Designing a minibinder for maleylpyruvate isomerase

The starting design is a small helical protein that lays its third and fourth helices, and the loop between them, against maleylpyruvate isomerase from Micrococcales. All structures and binding outcomes here are computed estimates, and none has been measured.

The target sequence: MPARHDLVTDPVIRADLLLARRGTAFFSRQLGALSAADLLEPSAVPGWSRAHVVAHVGYHARALAQLLEEVRTGRPVAEEEAVAAPAERVAYGATLPPAALRHLHAHAAVHLSVEWRDLPPERWVATGSLDGRDTRVADTPWRRAREVWLGAVDLAAGATVRDVPDAVTRREPVPAR

The starting design: MKKEYTEEEKEIAEKFEELIKEVAEEEGDSGLLERLRKIKSLKEAVSYFFTNYADLADDEEFEEFWDIFWEVEDL

The predicted pose of the binder on its target:
């Protein structure tokens, strides 16, 4: 029978999962307010269009899902299945049609959340690799939360840093926007 | 959220509609339930709520919504 709830019981991890999933919903609402043409316009990140932001957030979810899969299986994913390096994937993703970018975000976010849900509690103490850097599994919900909440601000669709929960901003400084 | 639902879908839809009513009252959006009922499938309605309203719910409501989300994903 499939899991109906997160298997992890650690309340700190569960709070970070909630924060990440709420941030995903928030990012999705900001994105949903934008037209296809709006995605070609500049974001709040210098040198990036909104399409770049969507690609960044979408591939971040895929990179985390890859980390979780590798921890779960004990093996690296096949090279042809591996997520590309950050600069490369964002540059590529920004060239995708708007419908493909929206699909990337939606599908990758669900896939990531399933990987977290199904991860046995004892595996959360593991360390995996995110873009070539050692990354604690227990930190992945927090890392995702930061990316989606600040990504929503980066979309320049109306959200500001005032909309970002203190739980996101207290652990690391927020750049001036 | 009606039409040709199975009994399992009907039970999920009832929980979802109670949550929608609560969020609608809190946000002052009396038309929310009717807009969601126009959506043909339960999965589409849940996805629409996630994208457009779920971030407005408080933590307890969001956790309740997420349980509904998982139930629909298992269908």
């Amino acid at each position: 029978m499939p899991a109906r709830h997160d298997l992890v019981t650690d309340p700190v991890i569960r709070a970070d999962l909630l924060l990440a999933r709420r941030g995903t919903a928030f990012f999705s609402r900001q994105l949903g307010a934008l037209s296809a043409a709006d995605l070609l316009e500049p974001s709040a990140v210098p040198g990036w269009s909104r399409a770049h932001v969507v690609a960044h957030v979408g591939y971040h979810a895929r990179a985390l899902a890859q980390l979780l899969e590798e921890v779960r299986t004990g093996r690296p994913v096949a090279e042809e299945e591996a997520v590309a390096a950050p600069a490369e994937r964002v540059a590529y993703g920004a060239t995708l049609p708007p419908a493909a970018l929206r699909h990337l975000h939606a599908h990758a976010a669900v896939h990531l959340s399933v990987e977290w849900r199904d991860l046995p509690p004892e595996r959360w103490v593991a360390t995996g690799s995110l873009d070539g850097r050692d990354t604690r599994v227990a930190d992945t919900p927090w890392r995702r939360a930061r990316e989606v909440w600040l990504g929503a601000v980066d979309l320049a669709a109306g959200a500001t840093v005032r909309d970002v929960p203190d739980a996101v901003t207290r652990r690391e400084p927020v750049p001036a926007r | 959220m009606k039409k040709e639902y199975t009994e399992e879908e009907k039970e999920i839809a009832e929980k979802f509609e109670e949550l929608i009513k609560e969020v609608a009252e809190e946000e002052g959006d009396s038309g929310l339930l009717e807009r969601l009922r126009k959506i043909k499938s339960l999965k589409e309605a849940v996805s629409y709520f996630f994208t457009n309203y779920a971030d407005l719910a408080d933590d307890e409501e969001f956790e309740e919504f997420w349980d509904i989300f998982w139930e629909v994903e298992d269908l």

The site spans two helical stretches of the target, L18 to R29 and H105 to R117, plus the loop at its N terminus. From the binder's third helix, F50 rests on T24 and A25, T51 meets S28 and R29, and D55 reaches R22, A25, F26 and R29. Binder A57, D58 and D59 gather around target R22. Along the fourth helix, F62 covers L18, R21, R22 and A25, W66 leans on R21, and W70 lies against R4, S113, V114 and R117. Each mutant is built on the running best, initially this design, and compared with it.

What is the net effect of T51V/F62M on binding? A large predicted loss. Binder T51 had lain against target S28, and F62 had covered the patch around A25. Valine removes a hydroxyl, while methionine trades a flat ring for a flexible chain. The mutant has no reliable modelled placement, so its contacts are unknown, and the loss cannot be assigned to either replacement.

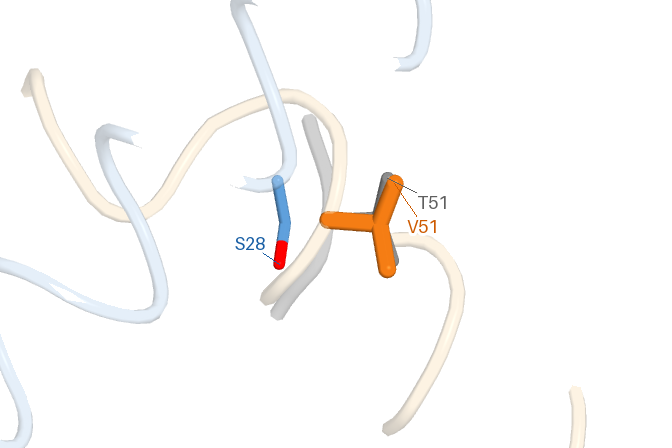
T51V beside target S28, with the mutant laid onto the earlier design's pose, the old side chain in gray, the new one in orange and the target in blue. Only one of the repeated predictions is pictured each time, with dashes for its possible hydrogen bonds; the discussion ignores those that don't recur across predictions.

How does A57W/D74W compare with the running best? It is predicted to underperform by far. Binder A57 had hydrogen-bonded to target R22 through its backbone, and D74 had only grazed P2, R4 and R117. Either tryptophan might be too bulky for its surroundings, but the prediction settles on no clear binding arrangement that could show which.

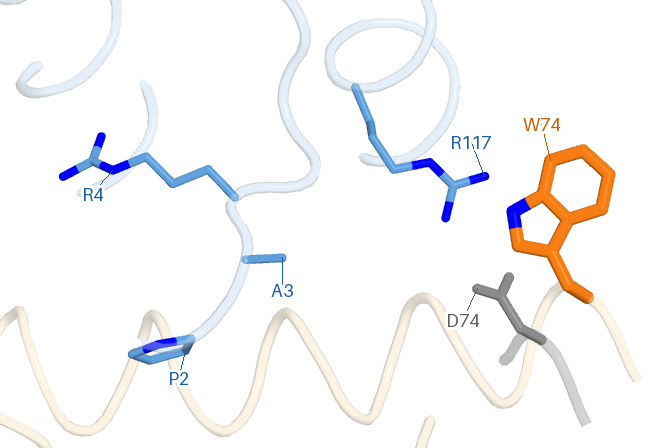
D74W with target P2, A3, R4 and R117.

What impact does N52Y/E63D have on binding strength? Predicted strength falls sharply. Binder N52 had brushed target R29, whereas the tyrosine rests on G32. At position 63, the shorter aspartate nearly loses the glutamate's contact with L18. Binder W66, W70 and E73 pick up contacts with S113, H5 and V110, respectively, without rescuing the design. Weaker cover of L18 or a poorly fitting ring could each be responsible.

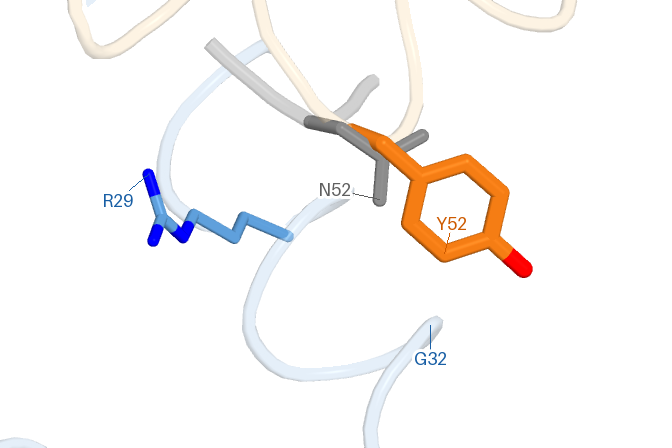
N52Y with target R29 and G32.

Is there any binding benefit from F50E? None; it is a serious predicted liability. The binder's phenylalanine had pressed on target T24 and A25, while glutamate only skims these and S28. The methyl groups of threonine and alanine offer a charge no compensation for leaving water, so this spot probably needs nonpolar cover.

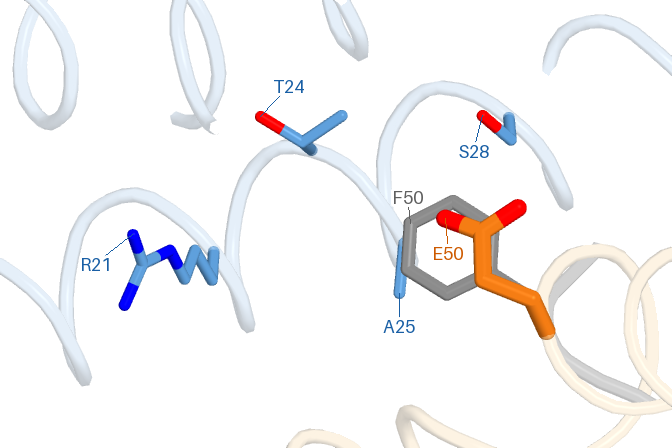
F50E with target R21, T24, A25 and S28.

Does F62Y make the binder stickier? No, it is predicted to be far less sticky. The original ring sits among target L18, A25 and the arginines R21 and R22, whose stems offer nonpolar surface. With tyrosine, no dependable pose emerges. Only a hydroxyl has been added, which suggests a snug site with little room for a polar tip.

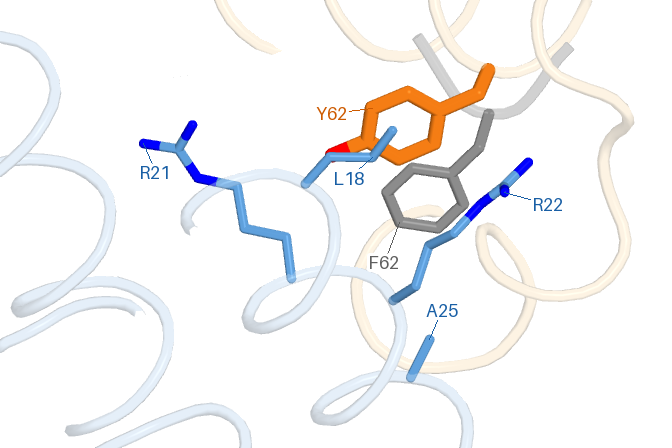
F62Y with target L18, R21, R22 and A25.

What is the call on D58T: keep, cut or indifferent? Keep; predicted binding improves. Both aspartate and threonine at this binder loop position hydrogen-bond to target R22 through the backbone, so the contacts do not explain the gain. Threonine might steady the loop or ease crowding of negative charge. D58T joins the running best.

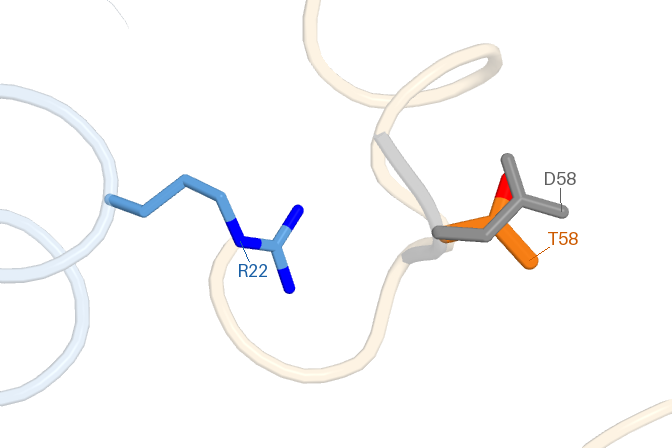
D58T beside target R22.

What is the net effect when the running best takes on F62K? A large loss in predicted binding. The ring that covered target L18, R21, R22 and A25 gives way to a flexible, positively charged chain, and the binder can no longer be placed with confidence. Lysine plausibly both fills the space poorly and is repelled by the two arginines.

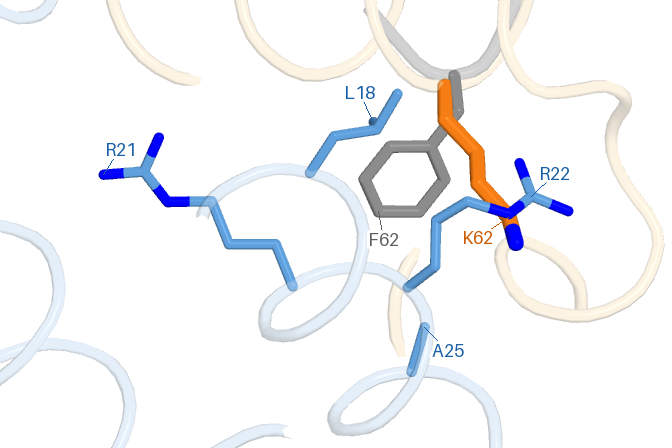
F62K with target L18, R21, R22 and A25, the mutant laid onto the earlier design's pose.

How does N52W/E71Y measure up? It probably falls far short of the running best. Where binder N52 had just reached target R29, tryptophan lies against R29 and G32, and binder E73 gains contact with V110. Position 71 has no lasting hold on the target before or after. Both mutants with a large ring at 52 fare badly, which casts suspicion on bulk there, though each carries a second replacement.

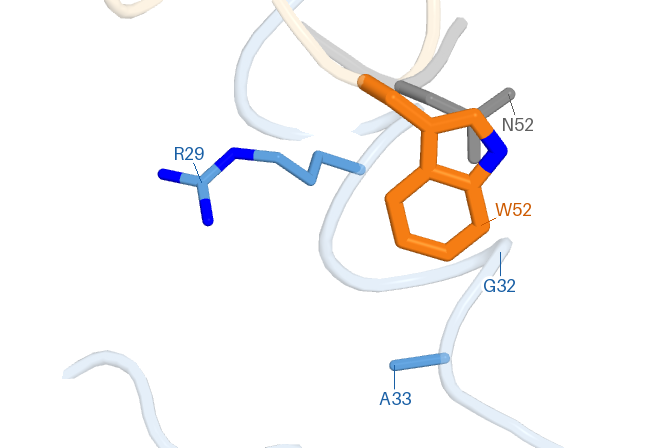
N52W with target R29, G32 and A33.

What does D55S/D59F do to binding strength? It decreases in the prediction. Serine at binder position 55 stays against target A25 and F26 but gives up the aspartate's salt bridge to R29 and backbone hydrogen bond to R22. Phenylalanine at 59 leans on R22, replacing a salt bridge to that arginine and a contact with L18. Binder T58 also loses its bond to R22. The arginine is left with fewer polar partners, though this mutant alone cannot separate the two replacements.

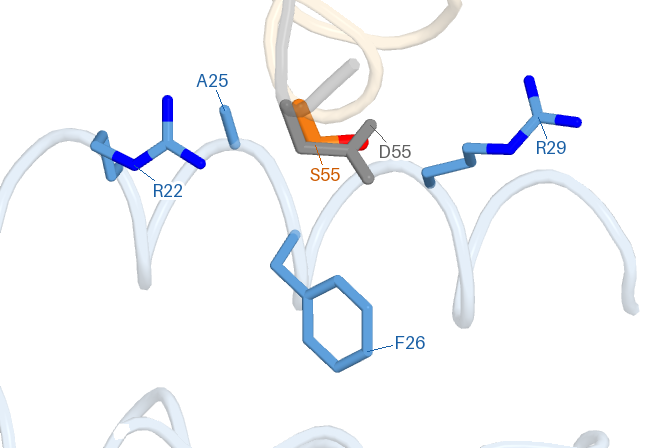
D55S with target R22, A25, F26 and R29.

Does D55E bring any binding benefit? No, it is a major liability in the model. The binder's glutamate preserves the salt bridge to target R29 and the backbone bond to R22, but no longer nestles against A25 and F26. New contacts from binder W70 to R21 and E73 to V110 do not make up for it. The longer chain seems to spoil a close fit that matters more than charge.

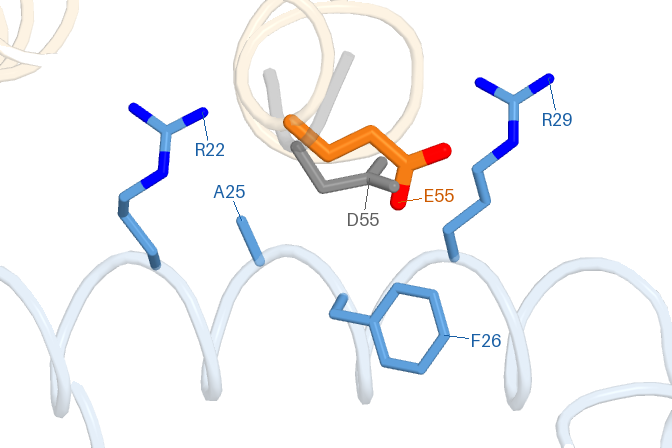
D55E with target R22, A25, F26 and R29.

Is the binder stickier with D59N? No, it is expected to be less sticky. Asparagine has nearly the shape of aspartate and still rests on target L18, but the salt bridge to R22 becomes a hydrogen bond from a neutral group. The negative charge at binder position 59 therefore appears to matter, as fits the earlier loss with D59F present.

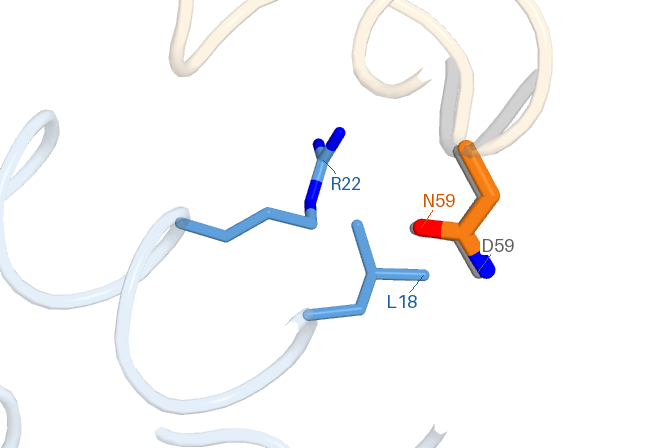
D59N with target L18 and R22.

Keep, cut or indifferent for D55S on its own? Keep; modelled binding improves. The binder's serine holds on to target A25 and F26 while giving up R29 and the backbone bond to R22. Taken with the glutamate result, this suggests that a compact side chain close to the target helix is worth more here than a salt bridge. It also points to D59F as the harmful part of the earlier pair. D55S is carried forward alongside D58T.

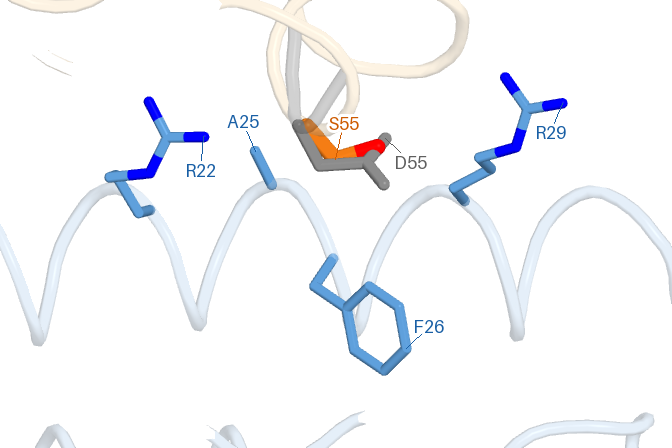
D55S, made alone, with target R22, A25, F26 and R29.

What is the net effect of T51F/E73H? A net gain in predicted binding. In the running best, binder T51 rests only on target S28, whereas phenylalanine also reaches H105, A106 and V110, spanning both helical stretches. Histidine at 73 lightly touches V110, as the glutamate did, and now V114 and R117 too. Binder S55 gains a backbone hydrogen bond to R22. The ring's wider nonpolar contact is a plausible cause, but neither replacement is tested alone. Both enter the running best.

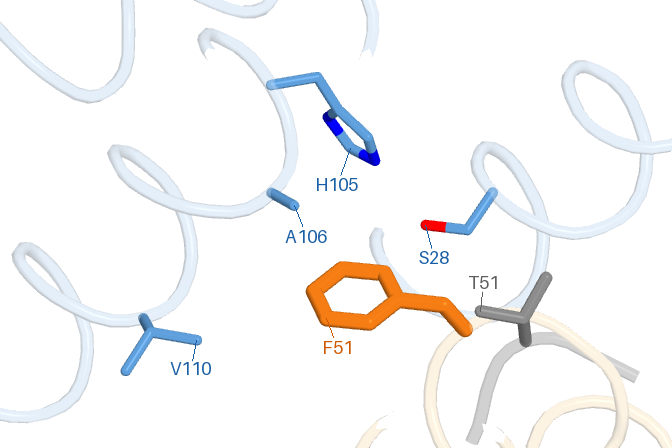
T51F with target S28, H105, A106 and V110.

How does F62N compare with the running best? It probably underperforms by a wide margin. The small, polar asparagine only grazes target L18 and R22 and leaves R21 and A25 behind. Binder F51 also slips off V110, and T58 loses its bond to R22, suggesting that the ring at 62 helps seat the wider interface.

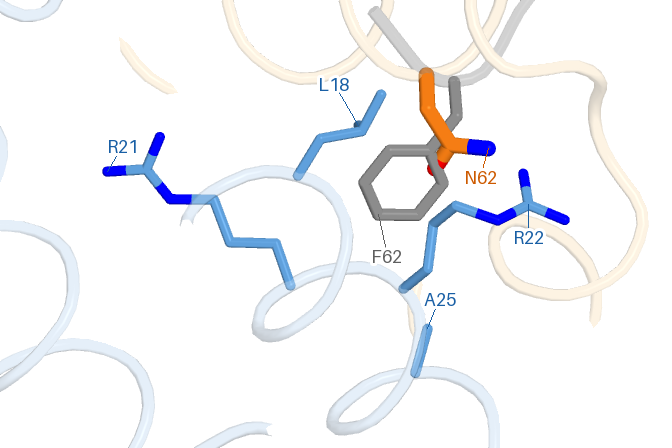
F62N with target L18, R21, R22 and A25.

What impact does E8R have on binding strength? Predicted strength is essentially unaffected. Binder E8, in the first helix, had only fleeting contact with target M1, and arginine finds no steady partner. Reversing a charge so far out on the edge seems to matter little, and the running best stays as it is.

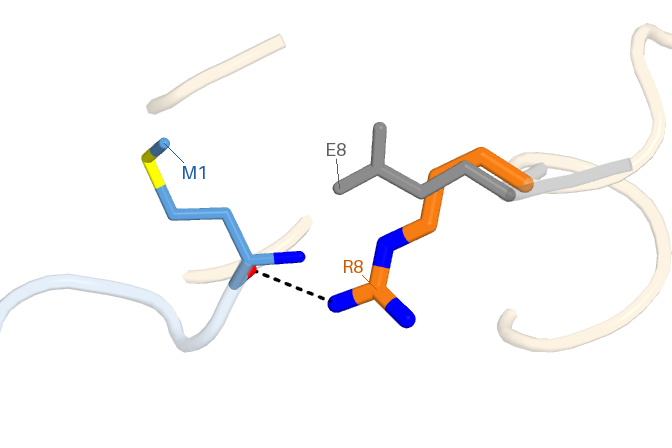
E8R near target M1.

The best design overall carries T51F/D55S/D58T/E73H. It has a confidently modelled interface and is predicted to bind far better than the start.

Its sequence: MKKEYTEEEKEIAEKFEELIKEVAEEEGDSGLLERLRKIKSLKEAVSYFFFNYASLATDEEFEEFWDIFWEVHDL

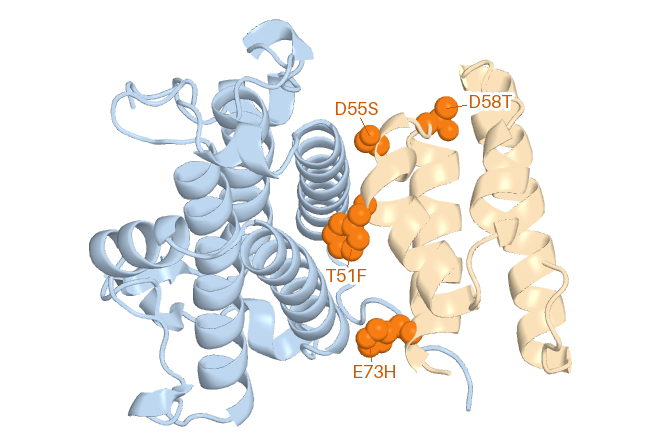
The whole final complex, with the target in pale blue, the binder in pale orange and the side chains that differ from the start as orange spheres.

What does this target want from a binder? The predictions favor nonpolar rings on the surface around target A25: phenylalanine at binder position 62, where tyrosine, lysine and asparagine each fare badly, and at 50, where glutamate does. A phenylalanine at 51 reaching toward H105, A106 and V110 is favored in combination with H73. Position 55 does best with a small serine against A25 and F26. Target R22 is best served by a negative charge at 59 and backbone hydrogen bonds from 55, 57 and 58, with threonine preferred to aspartate at 58. Binder W66, F69 and W70 extend the modelled interface over R21, V110 and S113 to R117, and D74 forms a salt bridge with R117, though none is tested alone.

The predictions argue against polar or charged groups in place of the rings at 50 and 62, a longer acid at 55, and removing the charge at 59. Large rings at 52, 57 and 74 are suspect, on the weaker evidence of paired replacements.